# Substitutions in a minibinder against a cyanobacterial SprT-like protein

The target was an SprT-like domain-containing protein from Cyanophyceae.

Target sequence: MADPFVRGSDYLNRVRQLALDPSDIELPEDINDRIRICTWIGEHGDAVNAELQSCLDACHQCFGGDRRRPMRILAAPLAERLGVDALCNIHLDPVVIFVDVGRIDPADWLSVVVHEYAHAHLKSPGHGRSFLEVVTHLCLGLGLPPPTVEGTGDAPDDEKLLRHWPHCQSTRDPQRWWRGSP

Starting binder sequence: MRKLTKEEIKKIEEMAKEFKEGAEEAGSKFTEEEYEKIAINMILDIAKSIVSSDFDVEQIIKIVKKVLKEN

Here is the predicted structure of the unmutated complex.
């Protein structure tokens, strides 16, 4: 059995290969910080990914089997420059959802997954009518508050939509969380 | 591919020493082969942001292996 450091190093290498751009995965230039992140991932990554998988499975259960697209979901430290809590690589088969669990409270993980699931389900980055219909369907099936439709005539502003739904608490510092320093 | 400058070589040597010390502090125990492979991959990844993409990869590998064998 490989030790946690080796497992975490291998995990991060695989995640960077699956990202749209390897630099989308935040890795510090400090060697000691990298060792800490790898070790933490090796120790805890399977448990975190199991929780994310439960969220993904819950979203899948809102659709009949013939409407489910194959998807993967992986926790990953996302680059701060991206300014997002999660993202989806819709160009892969299966589609891969990445969630920066160090940015958001576990109570909000399902809501973030619903958002990314809608992109993955549609294979579309847009927040138009189809996206809102999928998110609303998921929210009703999962007991979550659906997004409010604001403003007639305005196309959804991607930045506005992300800011208003999901309404996640920014309670974590990912730089500390991924290093095991609450 | 260009040769690394003296300053770049020194930075690579410092990173290899930091890796060795950091792995020991983390209590990691792995085979010599795994140790070298991980160190090389980490240091090459960081080097992409420090030097141009045209740097001499074999020169970096030799430096890392040499430092890891010290002591």
């Amino acid at each position: 059995m490989a030790d946690p450091f080796v497992r975490g190093s291998d995990y991060l290498n695989r995640v960077r290969q699956l990202a749209l751009d390897p630099s989308d995965i935040e890795l510090p230039e400090d060697i000691n910080d990298r060792i800490r992140i790898c070790t933490w991932i090796g120790e805890h990554g399977d448990a975190v990914n199991a929780e994310l998988q439960s969220c993904l499975d819950a979203c899948h259960q809102c659709f009949g089997g013939d409407r489910r697209r194959p998807m993967r979901i992986l926790a990953a430290p996302l680059a701060e420059r991206l300014g997002v809590d999660a993202l989806c690589n819709i160009h892969l088969d299966p589609v891969v959802i990445f969630v920066d669990v160090g940015r958001i409270d576990p109570a909000d993980w399902l809501s973030v997954v619903v958002h990314e699931y809608a992109h993955a389900h549609l294979k579309s980055p847009g927040h138009g009518r189809s996206f809102l219909e999928v998110v609303t369907h998921l929210c009703l099936g999962l007991g979550l508050p659906p997004p409010t439709v604001e403003g007639t005539g305005d196309a959804p502003d991607d930045e506005k939509l992300l800011r208003h739904w999901p309404h996640c608490q920014s309670t974590r510092d990912p730089q500390r969380w991924w290093r095991g320093s609450p | 591919m260009r040769k690394l400058t003296k300053e770049e070589i020194k930075k690579i040597e410092e990173m290899a020493k930091e890796f060795k010390e950091g792995a020991e502090e983390a209590g990691s125990k792995f085979t010599e082969e795994e140790y070298e492979k991980i160190a090389i991959n980490m240091i090459l990844d960081i080097a992409k942001s420090i030097v141009s993409s045209d740097f001499d990869v074999e020169q970096i590998i030799k430096i890392v292996k040499k430092v890891l064998k010290e002591n």

All structures and binding outcomes here were predicted by computer, not measured.

1. The first candidate, with tryptophan in place of Ile43, scored far below the starting design, which remained the baseline (the best design so far). Ile43, in the binder's second helix, had only grazed target Ile31. The candidate could not be placed confidently on the target, perhaps because the large indole ring did not fit.

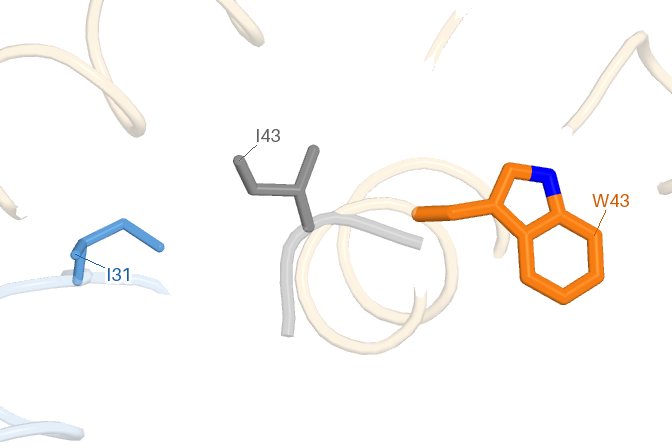
Tryptophan in place of Ile43 near target Ile31, overlaid on the baseline pose, with the old side chain gray, the new one orange and target residues blue. These views use one predicted model apiece and draw its polar contacts as dashes; the text follows the consensus of the predictions, so the two can differ.

2. Threonine in place of Ala23 was predicted to improve binding and entered the baseline. Alanine, in the first helix, had scarcely reached target Ile35, whereas threonine packed against it. The branched side chain probably filled a small gap beside this hydrophobic residue.

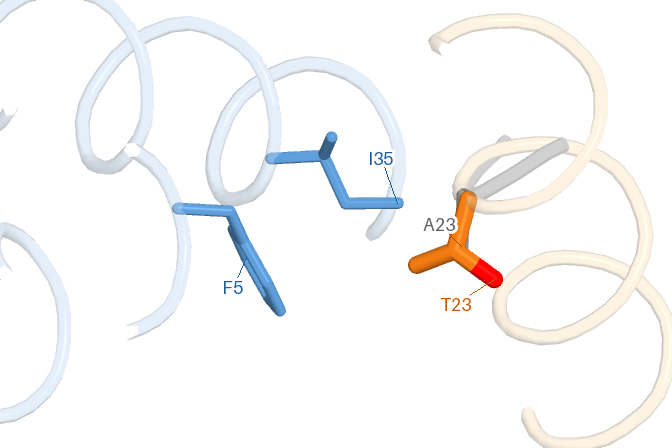
Threonine in place of Ala23, with target Phe5 and Ile35.

3. With leucine in place of Gly27, predicted affinity fell sharply, and the substitution was dropped. This loop glycine had lightly touched target Asp3, and the candidate had no reliable binding pose. The loop may need a backbone conformation that glycine adopts more easily than leucine.

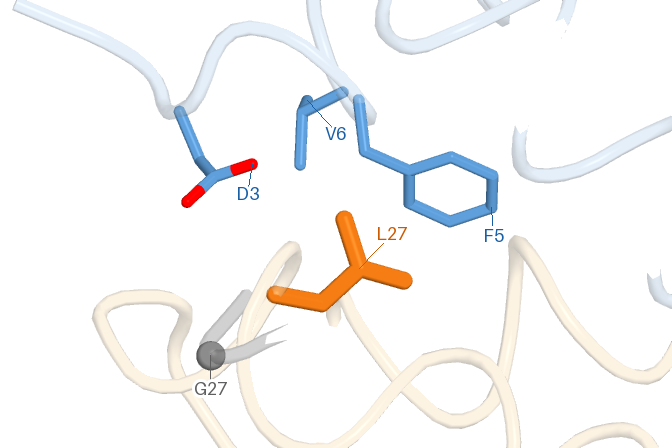
Leucine in place of Gly27, overlaid on the baseline pose, with target Asp3, Phe5 and Val6.

4. Aspartate in place of Asn41 scored above the baseline and was carried forward. Neither residue made a lasting contact with the target from this second-helix position, so the contacts did not explain the gain.

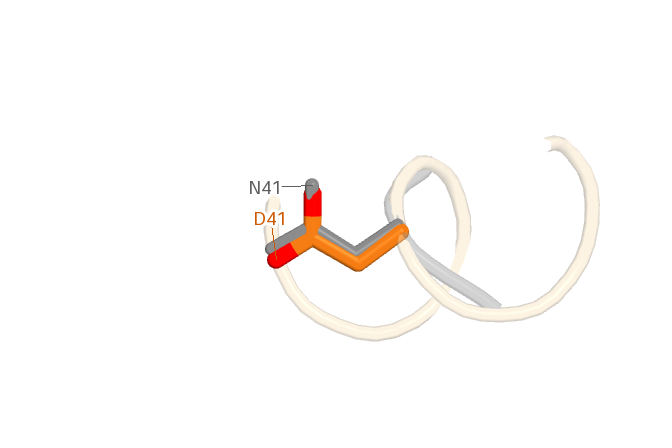
Aspartate in place of Asn41, with no target residue close enough to draw.

5. Leucine in place of Glu18 was predicted to impair binding severely and was discarded. The first-helix glutamate had packed against target Ile31 while lying near the like-charged target Asp30. Leucine kept the packing and removed the apparent repulsion, so the contacts offered no reason for the loss.

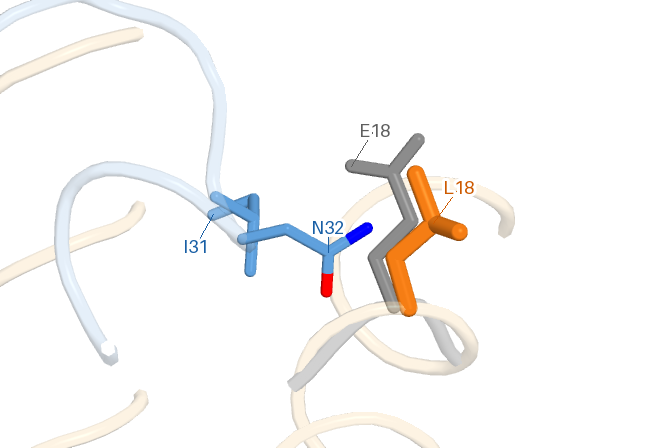
Leucine in place of Glu18, with target Ile31 and Asn32.

6. A candidate with histidine in place of Ile38 and tyrosine in place of Ile46, both in the second helix, scored far below the baseline and was rejected. His38 kept target Val6 but lost Phe5, while Tyr46 kept target Glu29 and Arg34 but lost Ile31. Binder Phe19 shifted from target Ile31 to Ile35, and a hydrogen bond from binder Ser49 to target Glu29 disappeared as one formed from binder Ser28 to target Asp3. The polar rings may have disturbed the hydrophobic packing, although their effects could not be separated.

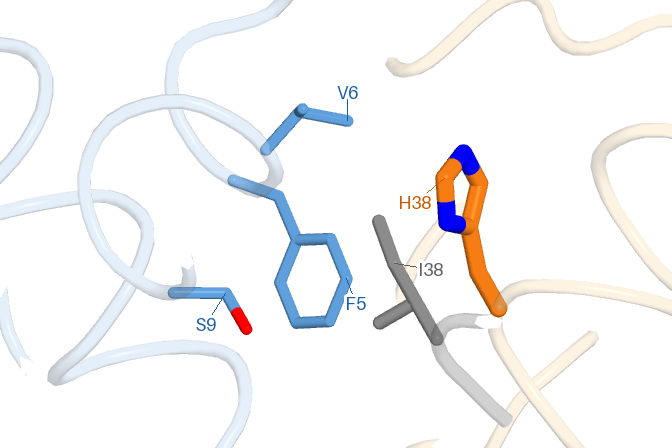
Histidine in place of Ile38, with target Phe5, Val6 and Ser9.

7. Predicted affinity fell steeply with arginine in place of Asp45, leaving the baseline as it was. The second-helix aspartate had formed salt bridges with target Arg16 and Arg34. No confident complex emerged for the candidate, consistent with repulsion among three positive side chains.

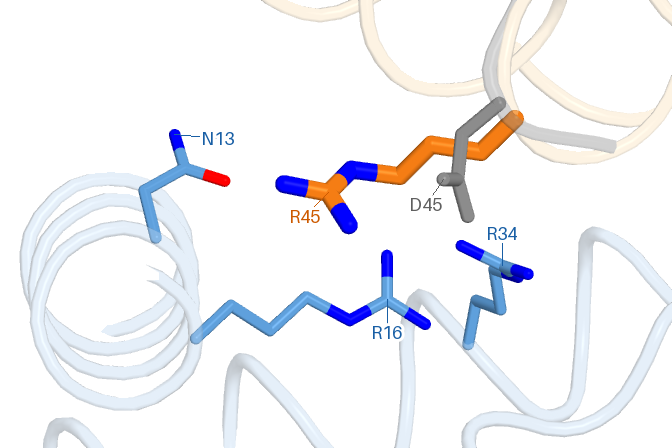
Arginine in place of Asp45, overlaid on the baseline pose, with target Asn13, Arg16 and Arg34.

8. Methionine in place of Glu34 scored below the baseline and was not kept. Both residues packed against target Val6 from the second helix, but other contacts moved. Binder Thr23 gained target Phe5, and binder Lys29 exchanged its backbone hydrogen bond to target Asp3 for a salt bridge. Binder Phe19 and Ile38 lost target Ile31 and Val6, respectively, which may have outweighed the gains.

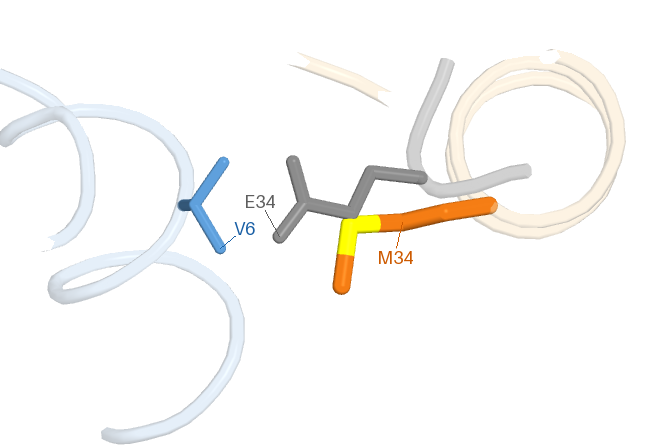
Methionine in place of Glu34, with target Val6.

9. With isoleucine in place of Ser28, predicted affinity rose, and this candidate became the baseline. The loop serine had only brushed target Asp3 and Phe5, whereas isoleucine packed against both. Its larger nonpolar side chain probably covered more of the phenylalanine ring.

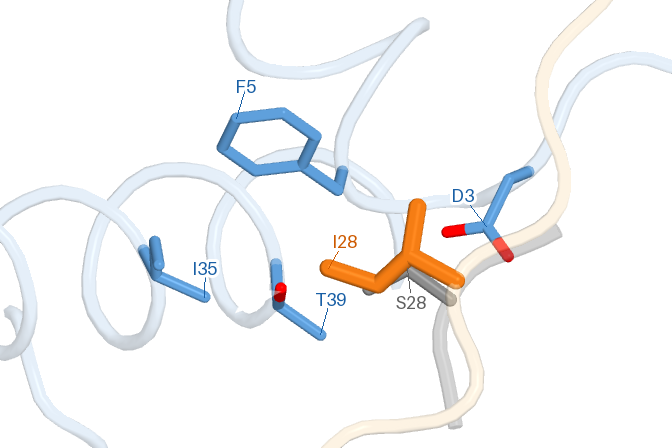
Isoleucine in place of Ser28, with target Asp3, Phe5, Ile35 and Thr39.

10. Glutamine in place of Ser49 scored about level with the baseline, so serine stayed in the second helix. The longer side chain traded a hydrogen bond to target Glu29 for bonds to target Arg34 and the backbone of target Leu27, and binder Ile50 came to rest against target Glu29. The two polar arrangements appeared roughly equivalent.

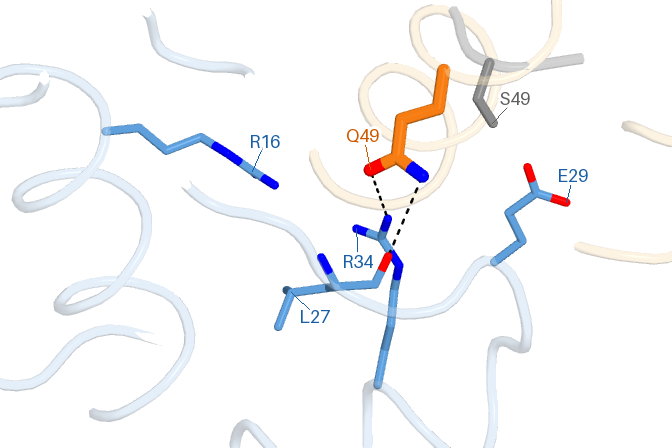
Glutamine in place of Ser49, with target Arg16, Leu27, Glu29 and Arg34.

11. Isoleucine in place of Asp45 was predicted to impair binding and was set aside. It packed against target Arg16 but could form neither salt bridge. The loss was smaller than with arginine, as expected if removing an attraction costs less than turning it into a repulsion.

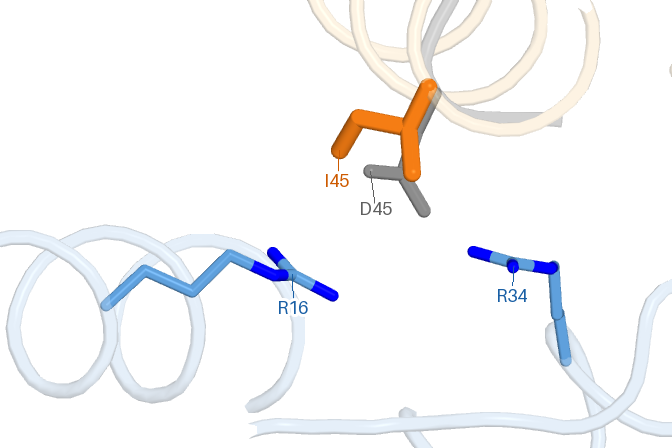
Isoleucine in place of Asp45, with target Arg16 and Arg34.

12. Tyrosine in place of Arg2 left predicted affinity essentially unchanged and was not adopted. Neither side chain, in the loop at the binder's N-terminus, engaged the target consistently.

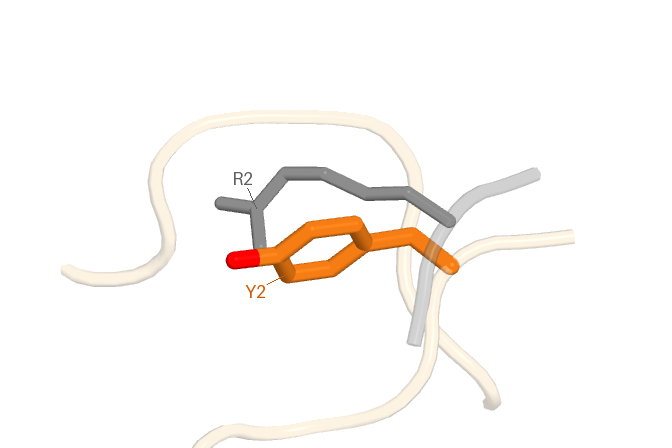
Tyrosine in place of Arg2, with no target residue close enough to draw.

13. Methionine in place of Phe30, together with valine in place of Ile46, scored above the baseline, and both were retained. In the loop, Met30 preserved the packing against target Phe5 and Val6. Val46 kept target Glu29 and Arg34 but no longer reached Ile31. Binder Thr23 gained target Phe5, and binder Ile38 gained target Ser9. Smaller side chains may have let the binder settle more closely, but neither substitution could be credited alone.

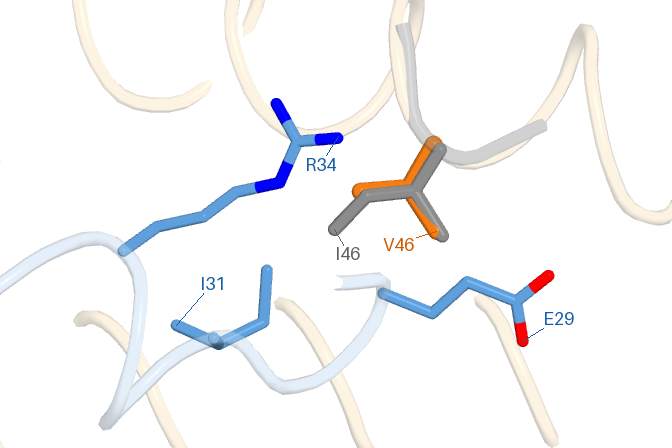
Valine in place of Ile46, with target Glu29, Ile31 and Arg34.

14. Predicted affinity held steady with leucine in place of Val46, and valine stayed. Leucine restored the contact with target Ile31, while binder Ser49 lost its hydrogen bond to target Glu29. The two changes may have offset each other.

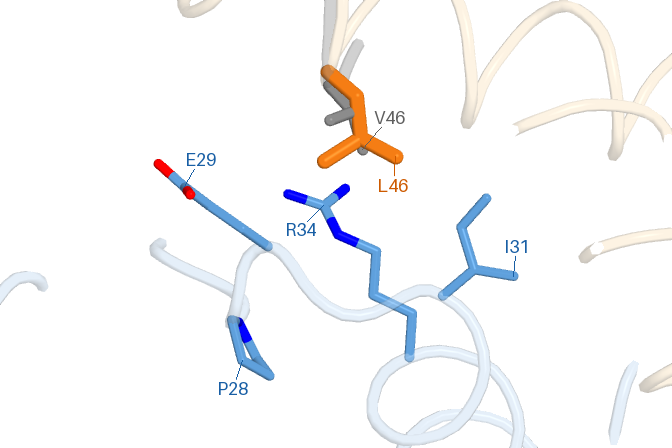
Leucine in place of Val46, with target Pro28, Glu29, Ile31 and Arg34.

15. Glutamate in place of Asp45 scored on a par with the baseline and did not replace it. It maintained the salt bridges to target Arg16 and Arg34 and added packing against Arg16. Taken with the arginine and isoleucine candidates, this suggested that negative charge mattered more here than side-chain length.

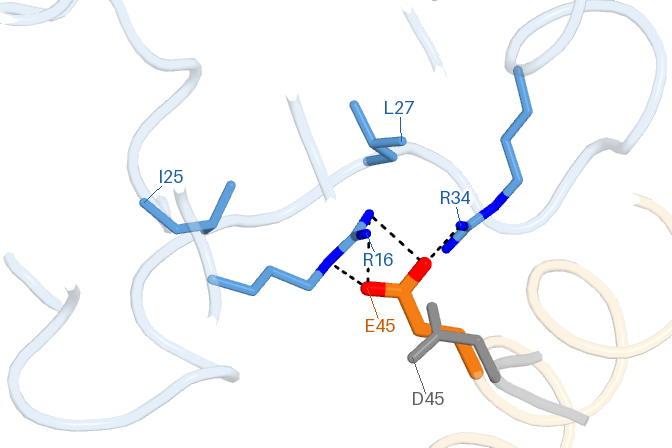
Glutamate in place of Asp45, with target Arg16, Ile25, Leu27 and Arg34.

16. Alanine in place of Met30 made little difference to predicted binding, and methionine was kept. Alanine lost target Phe5 and made only a glancing contact with Val6. Bulk here seemed dispensable, possibly because other binder residues also covered that patch.

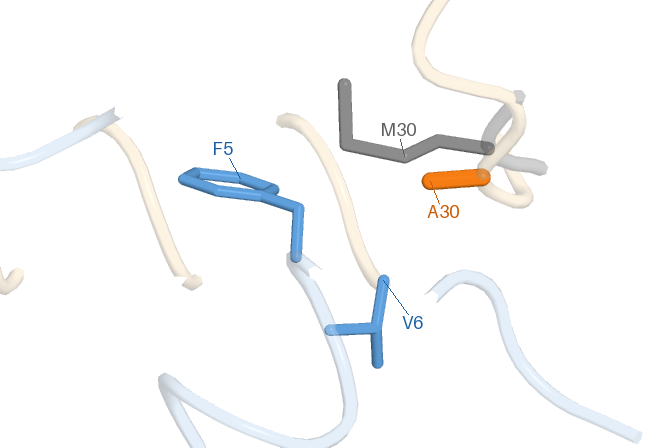
Alanine in place of Met30, with target Phe5 and Val6.

17. With asparagine in place of Glu18, the candidate roughly matched the baseline and was not carried forward. Like leucine, asparagine packed against target Ile31 and removed the like charge near target Asp30. Neither helped, so that repulsion was probably minor. Their different outcomes hinted at a preference for a polar residue, although they were tested on different baselines.

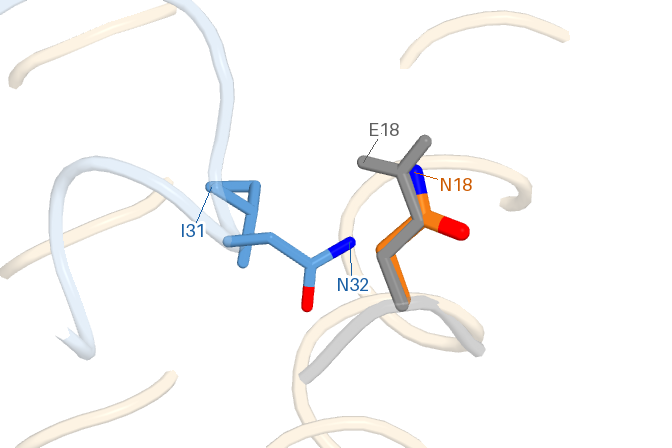
Asparagine in place of Glu18, with target Ile31 and Asn32.

18. Valine in place of Thr23 scored about the same as the baseline, which was retained. The similarly shaped valine packed against target Phe5 but lost Ile35. Neither that contact nor the threonine hydroxyl therefore seemed essential, and the earlier gain over alanine may have come from modest added bulk.

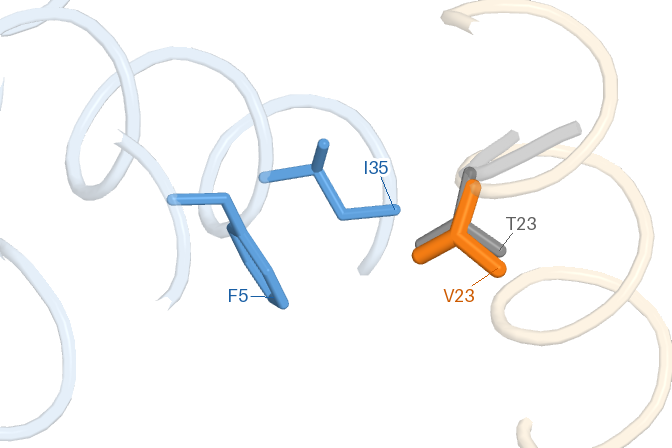
Valine in place of Thr23, with target Phe5 and Ile35.

The best design was candidate 13, which differed from the start by Thr23, Ile28, Met30, Asp41 and Val46. It scored far above the starting design, and its interface was predicted with confidence.

Final binder sequence: MRKLTKEEIKKIEEMAKEFKEGTEEAGIKMTEEEYEKIAIDMILDVAKSIVSSDFDVEQIIKIVKKVLKEN

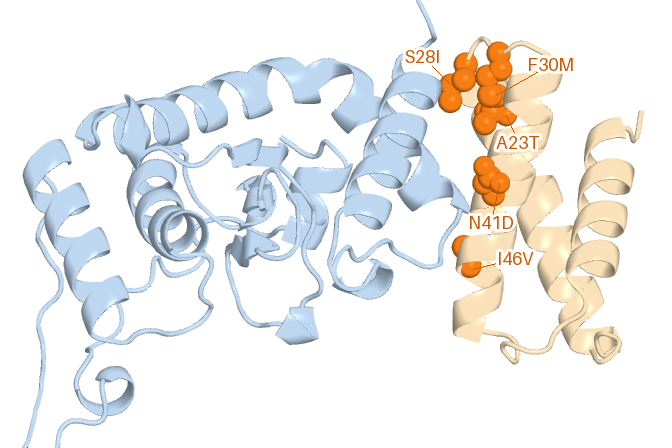
The final complex, with the target pale blue, the binder pale orange and side chains that differ from the start as orange spheres.

Overall, the predictions favored close packing over target Phe5, Val6, Ile31 and Ile35, combined with a negative charge facing target Arg16 and Arg34. Binder Met15, Phe19, Ile38 and Met42 supplied much of the nonpolar surface, although only Ile38 was varied. A small branched residue at binder position 23 and isoleucine at 28 extended the packing. Binder position 45 called for aspartate or glutamate, while 46 accepted valine or leucine and 49 accepted serine or glutamine. Position 30 tolerated alanine, and aspartate was favored at 41 without a steady target contact.

The predictions argued against a positive or hydrophobic residue at binder position 45, tryptophan at 43, leucine at 27, and histidine at 38 combined with tyrosine at 46. They also disfavored leucine at 18 and methionine at 34, even though both replaced a glutamate that lay against a hydrophobic target residue.